Interviewer: The target is an MCpol domain-containing protein from Pseudoalteromonas, or possibly one domain of it: MYIVFDGDEIGKQLEKLIFSDCLEQAASYSALIAMELQQIREHLIASGCEVVFCGGDSILVKASSDFIVSPELLSKNGITWSVGVGEKPSDAALALKKAKAFGRNRVEIFGVE

The starting design is an 81-residue minibinder: MDFVVSYSAGDSSLTVEAKDGRLRLEIQVGDQVNDYSRRPTDDTAEKFRKLLRYLRGLKKDYRAFSKNPEAARDFFRELLQ

The two are predicted to dock like this:
């Protein structure tokens, strides 16, 4: 199965800081996002997931069918993550869109009938 | 810690939410929505961990859930007694 993580409203927060001329805060926020993403990546690798891509504010992995997303990774230091899970990468991407539409900071899992 | 996990297949879904100090289970089958909510106590913290283990098992049995959502409802009720 495939799992995609996406940071909630990362670009909007950076844009807000830039428009406020808060460059030190923007740099610190960017560094915090990179650190949080790296922690998610390390957890997923340690759990046996294969990283398909990781960059910016997103990560896509291939996982065994019995892997469970750990909720503790999804809300830290004022940053939240939306997650989509599916059998195919396209299913995971659609589940992620639903997670964002339904309020962000949540896991959506698309199964088969 | 707050979290929301939702499983969807066909016209059915099961949503588990831990938010604002409440545990919530929502079961939807077509147009029918059943919603259960409880504020945990000390003994319900252990019941909450059991619910998380149940949801891990349900991922493998989601077809049984979509055909008989009442079994998931009854399990949740028993867990949170």
């Amino acid at each position: 199965m495939y799992i995609v993580f996406d940071g909630d409203e990362i670009g909007k927060q950076l844009e807000k800081l830039i428009f406020s001329d808060c460059l030190e805060q923007a740099a610190s926020y960017s560094a915090l996002i990179a650190m949080e993403l790296q922690q998610i990546r390390e957890h997923l690798i340690a759990s046996g997931c294969e990283v398909v891509f990781c960059g910016g504010d997103s990560i896509l992995v291939k996982a065994s069918s019995d892997f469970i997303v750990s909720p503790e990774l999804l809300s830290k230091n004022g940053i939240t993550w939306s997650v989509g899970v599916g059998e195919k990468p396209s299913d995971a991407a659609l589940a992620l869109k639903k997670a964002k539409a339904f309020g962000r900071n949540r896991v959506e899992i698309f199964g088969v009938e | 810690m707050d979290f929301v996990v939702s499983y969807s297949a066909g016209d059915s879904s099961l949503t588990v939410e831990a938010k604002d100090g409440r545990l919530r289970l929502e079961i939807q089958v077509g147009d029918q929505v059943n919603d259960y909510s409880r504020r945990p106590t000390d003994d319900t913290a252990e019941k909450f961990r059991k619910l998380l283990r149940y949801l891990r098992g349900l991922k493998k049995d989601y077809r049984a859930f979509s055909k008989n959502p009442e079994a998931a409802r009854d399990f949740f009720r028993e867990l949170l007694q």

Which site are we looking at?

Designer: It includes the target's strand from Val107 to Phe110 and the tail out to Glu113, the stretch from Ser65 to Leu74, and nearby Met1, Glu87, Lys98 and Arg106. All structures here, and all verdicts on whether binding rises, falls or holds, are computed rather than measured. The starting design is our first template, meaning the best design so far, and it cannot be placed reliably on the target.

Interviewer: What does R49K do, in the binder's first helix?

Designer: It is predicted to be harmless, but no real help. One long, positive side chain replaces another, and the binder still has no dependable placement. The template stays.

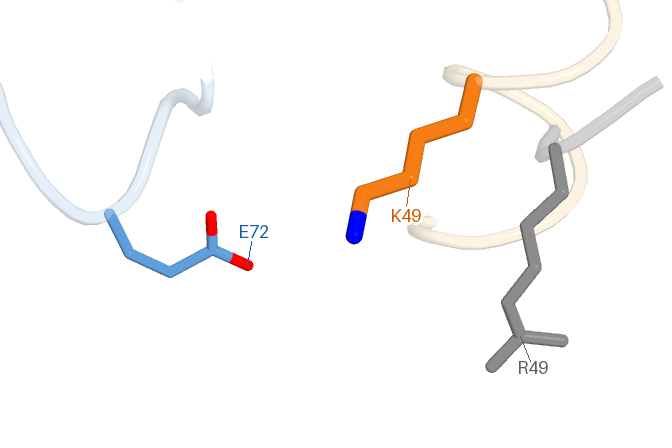
R49K in an overlay near target Glu72, with the old side chain gray, the new one orange and target residues blue. These views use one predicted model apiece and draw its polar contacts as dashes; only those that persist from model to model count as bonds in the text.

Interviewer: And R56Q, further along that helix?

Designer: The modelled interface improves, and this becomes the template. The binder now settles into a definite position, with Gln56 against the target's Asp66 and Ile68. A shorter, neutral side chain may fit beside that loop more easily, though there are no reliable arginine contacts to compare.

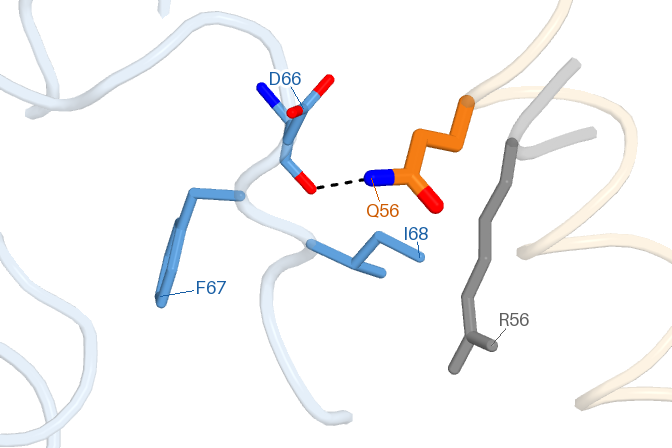
R56Q with target Asp66, Phe67 and Ile68.

Interviewer: What about F3M and V4L in the first strand, with R63H in the second helix?

Designer: Predicted binding is much weaker, and the placement becomes uncertain again. In the template, Phe3 lies against the target's Pro71, Leu74 and Val107, while Val4 touches Arg106 and forms a backbone hydrogen bond with Val107. Arg63 only grazes Glu113. Disturbing the strand seems the likelier cause, but this design cannot separate the substitutions.

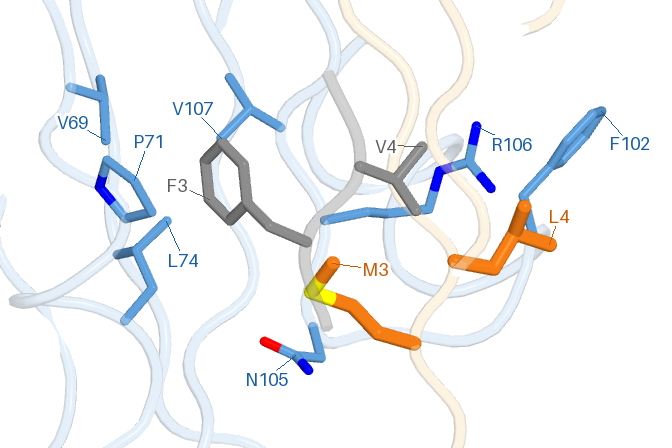
F3M and V4L in an overlay, with target residues including Pro71, Leu74, Arg106 and Val107.

Interviewer: How does the combination of S8A, R49D and L52M fare?

Designer: The modelled interface deteriorates sharply, leaving no trustworthy binding position. Alanine lacks the hydroxyl that Ser8 can offer for its hydrogen bond to target Lys98. Aspartate puts a negative charge where Arg49 forms a salt bridge with target Glu72. Leu52 only brushes the target's Ile68 and Val69. Any of these changes could contribute.

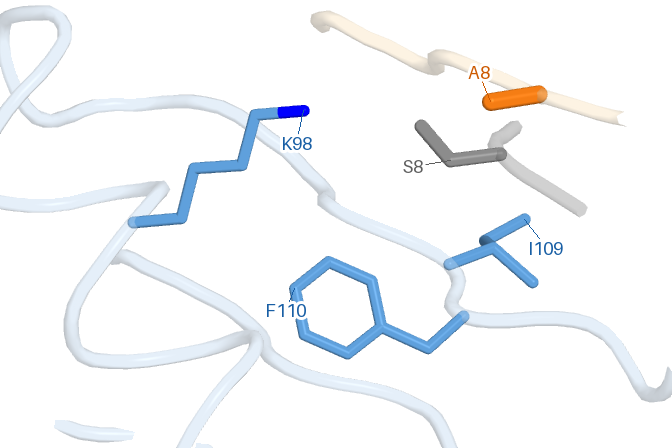
S8A in an overlay with target Lys98, Ile109 and Phe110.

Interviewer: What happens with S6T, in the first strand?

Designer: Predicted affinity is higher, so we carry it forward. Thr6 keeps serine's backbone hydrogen bonds to the target's Val107 and Ile109, adds a hydrogen bond to Arg106 and rests against Glu108. Threonine branches next to the backbone, a shape that favors strands, so it may steady the pairing between the two proteins.

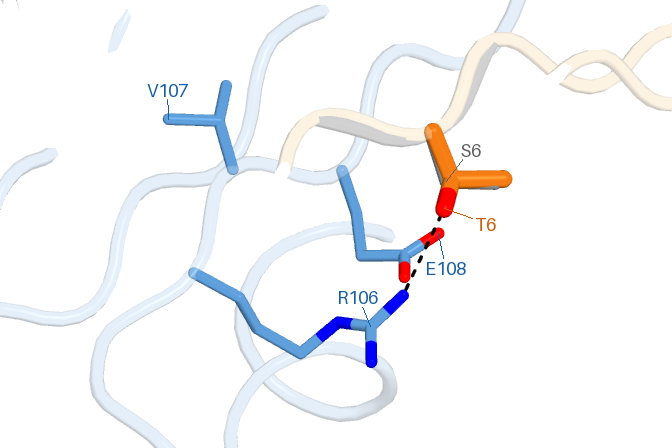
S6T with target Arg106, Val107 and Glu108.

Interviewer: And Y62I, in the second helix?

Designer: That is expected to hurt. Tyr62 leans on the target's Glu113, whereas isoleucine makes no lasting contact, probably because it lacks the ring's reach. Binder Arg53 picks up a contact with target Ile68, apparently not enough to compensate.

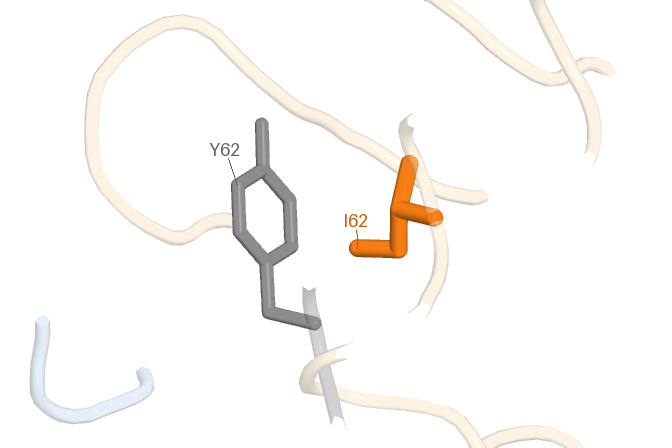
Y62I in an overlay, with no target residue close enough to be drawn.

Interviewer: What does L55N do in the first helix?

Designer: It is predicted to be very harmful, and the binder can no longer be placed with confidence. Leu55 has only a glancing contact with target Ile109, which hardly explains so large an effect. Perhaps leucine supports the binder's own hydrophobic core, where polar asparagine would fit poorly.

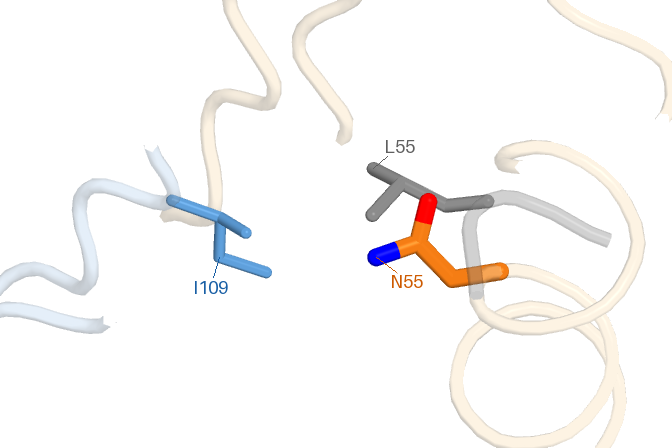
L55N with target Ile109.

Interviewer: Back in the first strand, what about Y7W?

Designer: Predicted binding is weaker. Tyr7 contacts the target's Ile109 and Gly111, but tryptophan keeps only Ile109. Its larger double ring may be too bulky to sit close along the target's backbone.

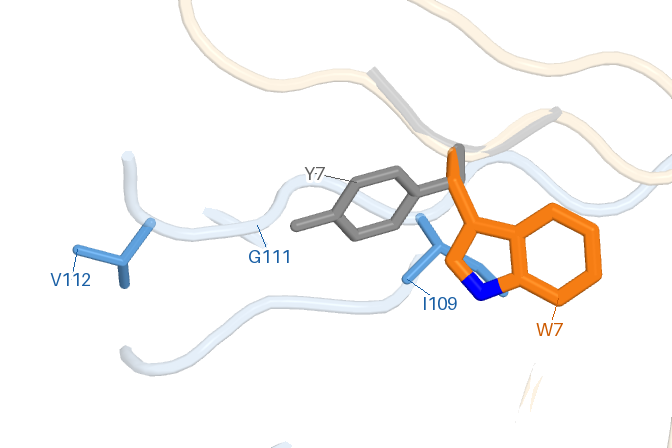
Y7W with target Ile109, Gly111 and Val112.

Interviewer: What does V4L do on its own?

Designer: Predicted affinity is far lower. Val4's contact with target Arg106 and its backbone bond to Val107 give way to an uncertain placement. Leucine is also hydrophobic, but it is longer and branches farther out, which may suit this strand less well. This substitution alone could account for the earlier result with F3M and R63H.

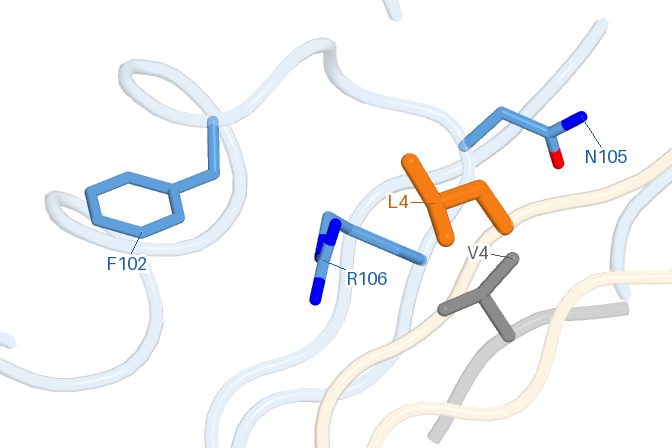
V4L in an overlay with target Phe102, Asn105 and Arg106.

Interviewer: And V4M, together with A9E and K59L?

Designer: The modelled interface deteriorates badly, and no reliable arrangement emerges. Val4 again gives way to a longer side chain. Ala9, which touches target Gly111, becomes larger and charged, and leucine cannot make the side-chain hydrogen bond that Lys59, in the first helix, offers the backbone of target Ser65. V4M is a suspect given the leucine result, but it is not isolated.

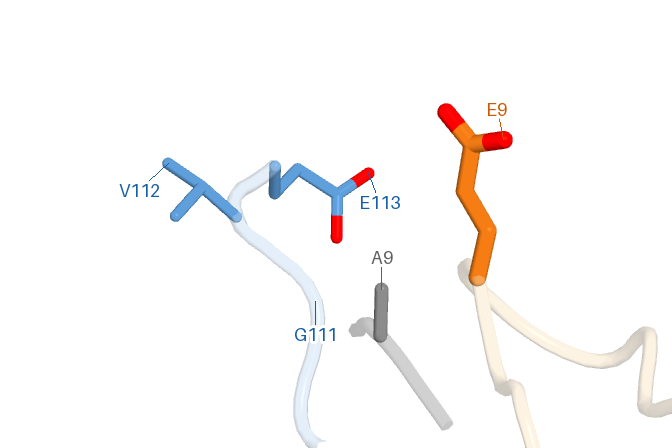
A9E in an overlay with target Gly111, Val112 and Glu113.

Interviewer: How does F3W turn out?

Designer: It is predicted to be harmful. Of phenylalanine's partners on the target, tryptophan keeps Pro71 but loses Leu74 and Val107, suggesting that it is too broad for this hydrophobic patch. The binder's own Met1 also leaves Pro71, although its Leu52 and Arg53 gain contact with target Ile68.

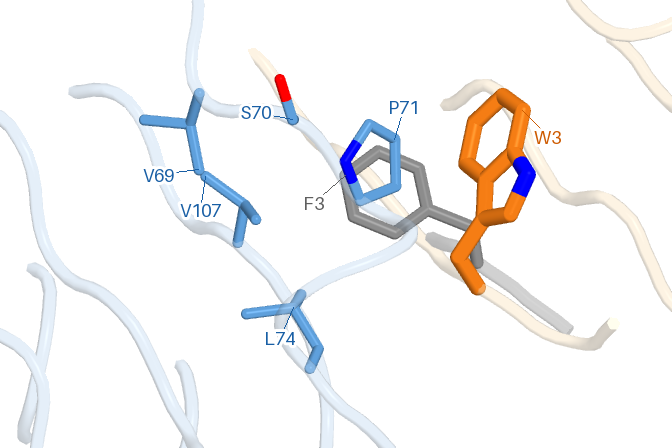
F3W with target Val69, Ser70, Pro71, Leu74 and Val107.

Interviewer: And V4W, next door?

Designer: That is expected to hurt a great deal. Trp4 still touches target Arg106 and keeps the backbone bond with Val107, but binder Thr6 loses its hydrogen bond to Arg106. The large ring may disturb that arginine. Like leucine and methionine, it is bigger than valine and lacks the branch beside the backbone.

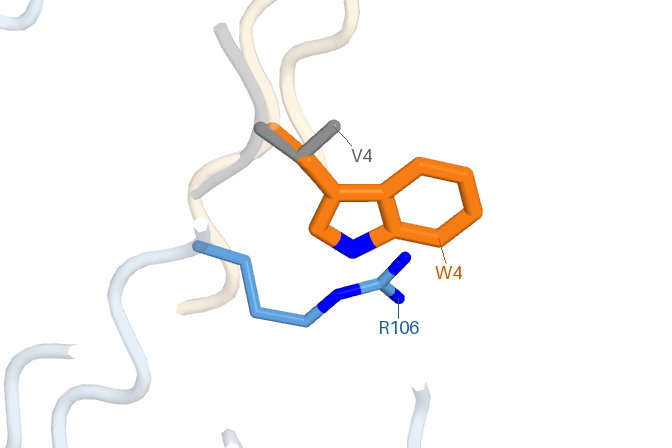
V4W with target Arg106.

Interviewer: What about F3Y, A9E and K59R together?

Designer: Predicted binding is stronger, and all three enter the template. Tyr3 retains the target's Pro71, Leu74 and Val107, adds Ser70, and hydrogen bonds to the backbone of Val69. Arg59 trades lysine's bond to Ser65 for a salt bridge with target Glu87 and contacts with target Met1 and Ile109. Glu9 has no persistent partner, giving up alanine's contact with Gly111. Elsewhere, binder Ser8 meets Phe110, and Leu52 and Arg53 meet Ile68. Tyrosine and arginine look like the useful changes, but neither is tested alone.

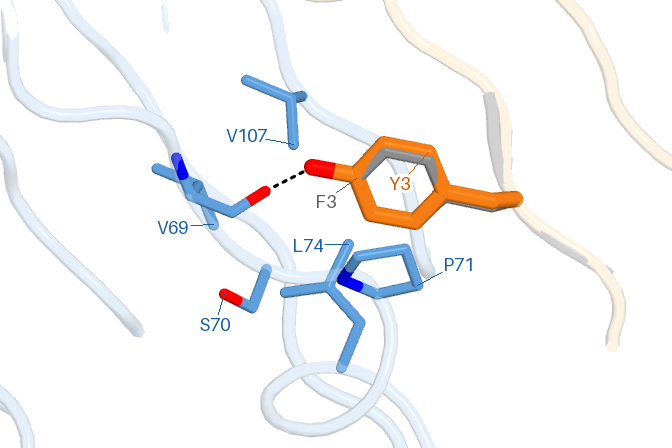
F3Y with target Val69, Ser70, Pro71, Leu74 and Val107.

Interviewer: What comes of L52Q with Y62F and R63K?

Designer: Predicted affinity falls steeply, and the binder's position is left unresolved. Polar glutamine replaces Leu52, which now lies against the target's hydrophobic Ile68 and Pro71. Tyr62, resting along Gly111 to Glu113, loses its hydroxyl, while Arg63 has just a faint contact with Glu113 to lose. Removing the leucine is a plausible cause, though the blame cannot be assigned.

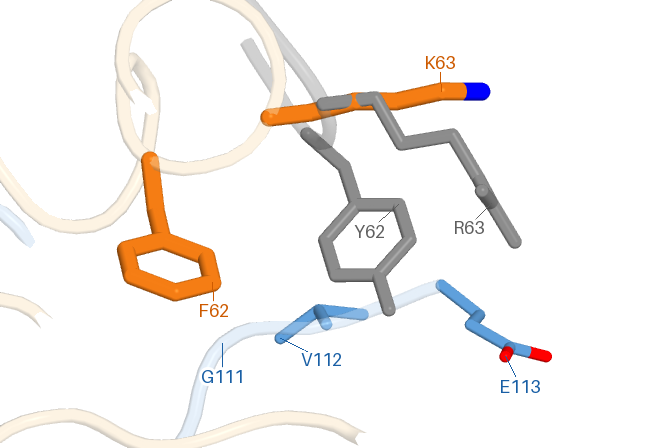
Y62F and R63K in an overlay with target Gly111, Val112 and Glu113.

Interviewer: What does Y7I do?

Designer: The modelled interface improves, giving a new template. Ile7 touches the same target residues as tyrosine, Ile109 and Gly111, and binder Arg59 gains a backbone hydrogen bond with Val112. Meanwhile Ser8 leaves target Phe110, Tyr62 leaves Val112, and Lys60 loses a salt bridge with Asp66. The contacts alone don't explain the gain. A compact, strand-favoring side chain may simply fit better, consistent with the tryptophan result here.

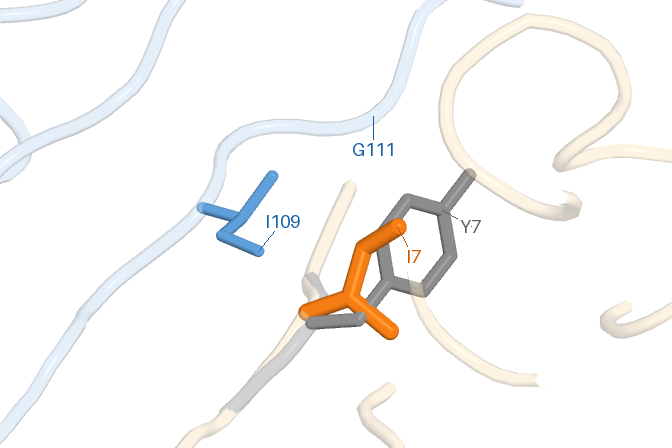
Y7I with target Ile109 and Gly111.

Interviewer: And K60R, in the loop between the binder's helices?

Designer: Predicted binding is much weaker. Arginine keeps lysine's contact with target Ser65 and forms a salt bridge with Asp66, and binder Gln56 also engages Asp66. But Arg59 loses both its salt bridge with target Glu87 and its bond to Val112, and Tyr62 shifts from Gly111 to Val112. The pull toward Asp66 may come at the expense of more valuable contacts.

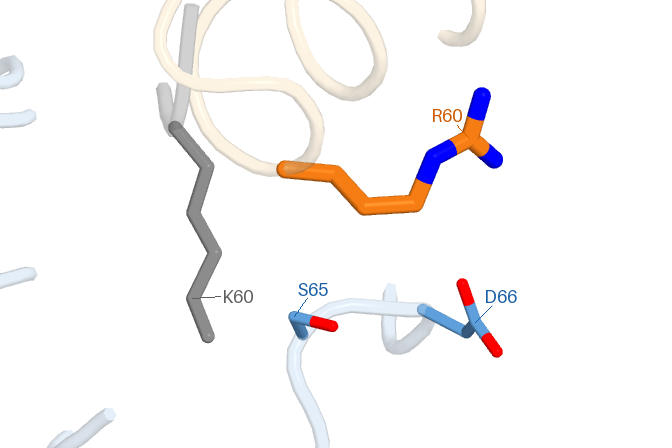
K60R in an overlay with target Ser65 and Asp66.

Interviewer: How about V5F, in the first strand?

Designer: It is predicted to be severely harmful, with no credible placement remaining. Val5 nestles against the target's Val107 and Ile109. A phenyl ring probably needs more room than the paired strands allow.

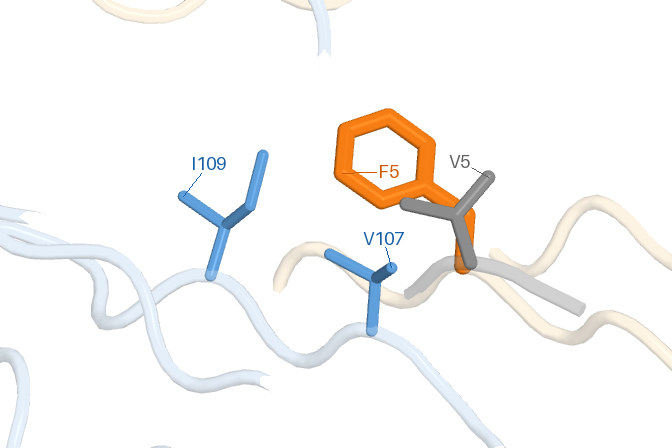
V5F with target Val107 and Ile109.

Interviewer: What about V5Q, E9R and F48L?

Designer: The modelled interface deteriorates greatly, and again the binder finds no definite position. Glutamine puts a polar group at Val5's hydrophobic contact. Glu9 by now touches the target's Gly111 and Glu113, so arginine could relieve a repulsion between like charges, but any benefit is hidden. Phe48, in the first helix, only skims target Pro71. V5Q is a reasonable suspect, without being isolated.

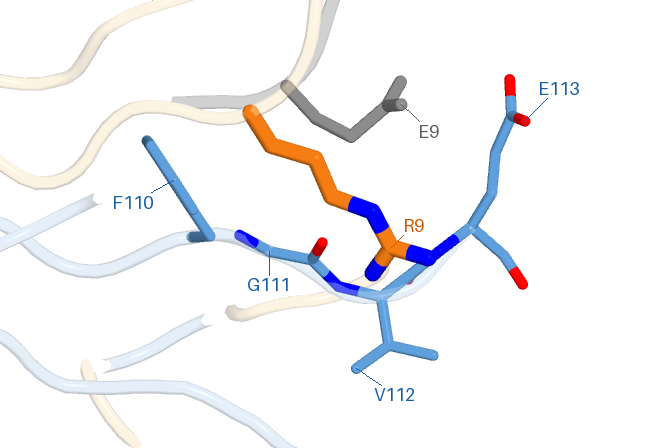
E9R in an overlay with target Phe110, Gly111, Val112 and Glu113.

Interviewer: And A45L, in the first helix?

Designer: Predicted affinity is much lower. Neither side chain makes sustained contact with the target, so the effect seems indirect. Binder Phe48 settles against target Pro71, but Ile7 and Tyr62 both lose Gly111, and Arg59 loses its salt bridge with Glu87. The added bulk may shift how the helix sits.

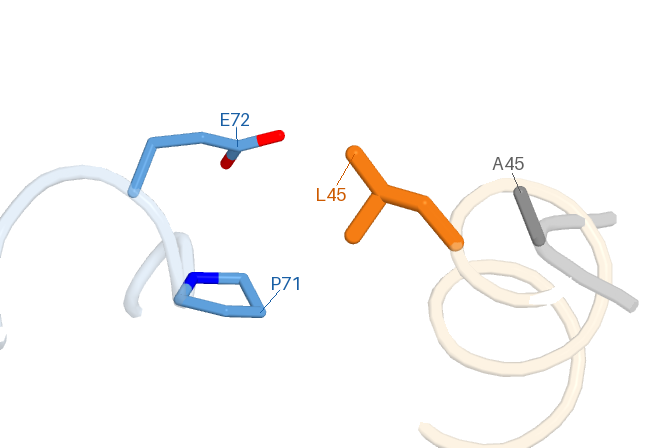
A45L with target Pro71 and Glu72.

Interviewer: Which design comes out best overall?

Designer: The Y7I design, which also carries F3Y, S6T, A9E, R56Q and K59R. Its predicted binding is far stronger than the starting design's, and its interface is modelled with confidence.

Its sequence is: MDYVVTISEGDSSLTVEAKDGRLRLEIQVGDQVNDYSRRPTDDTAEKFRKLLRYLQGLRKDYRAFSKNPEAARDFFRELLQ

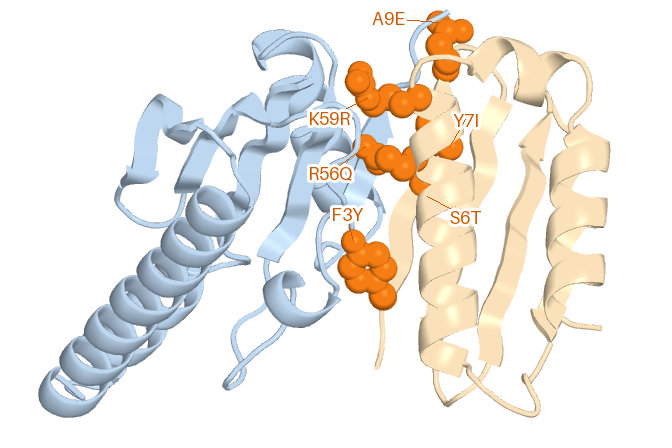
The final complex, with the target pale blue, the binder pale orange and side chains that differ from the start as orange spheres.

Interviewer: So what does this target want from a binder?

Designer: The predictions favor a strand whose backbone pairs with the target's Val107, Ile109 and Gly111 through binder positions 4, 6 and 8. Along it they favor compact, branched side chains: valine at 4 and 5, threonine at 6 to meet Arg106, and isoleucine at 7. Position 3 suits a single aromatic ring against target Pro71, Leu74 and Val107, with tyrosine also reaching Val69's backbone. Ser8 supplies a hydrogen bond to target Lys98, though its value is not tested alone.

From the helices, they favor neutral Gln56 beside target Ile68, hydrophobic Leu55, small Ala45 and Tyr62 against the target's tail. Leu52 on Ile68 and Arg59 reaching Glu87 also look useful, though both are changed only in combinations.

They disfavor tryptophan at binder positions 3, 4 and 7, extra bulk at 4, 5 or 45, a polar residue at 55, and arginine at 60, where a new salt bridge comes with the loss of neighboring contacts.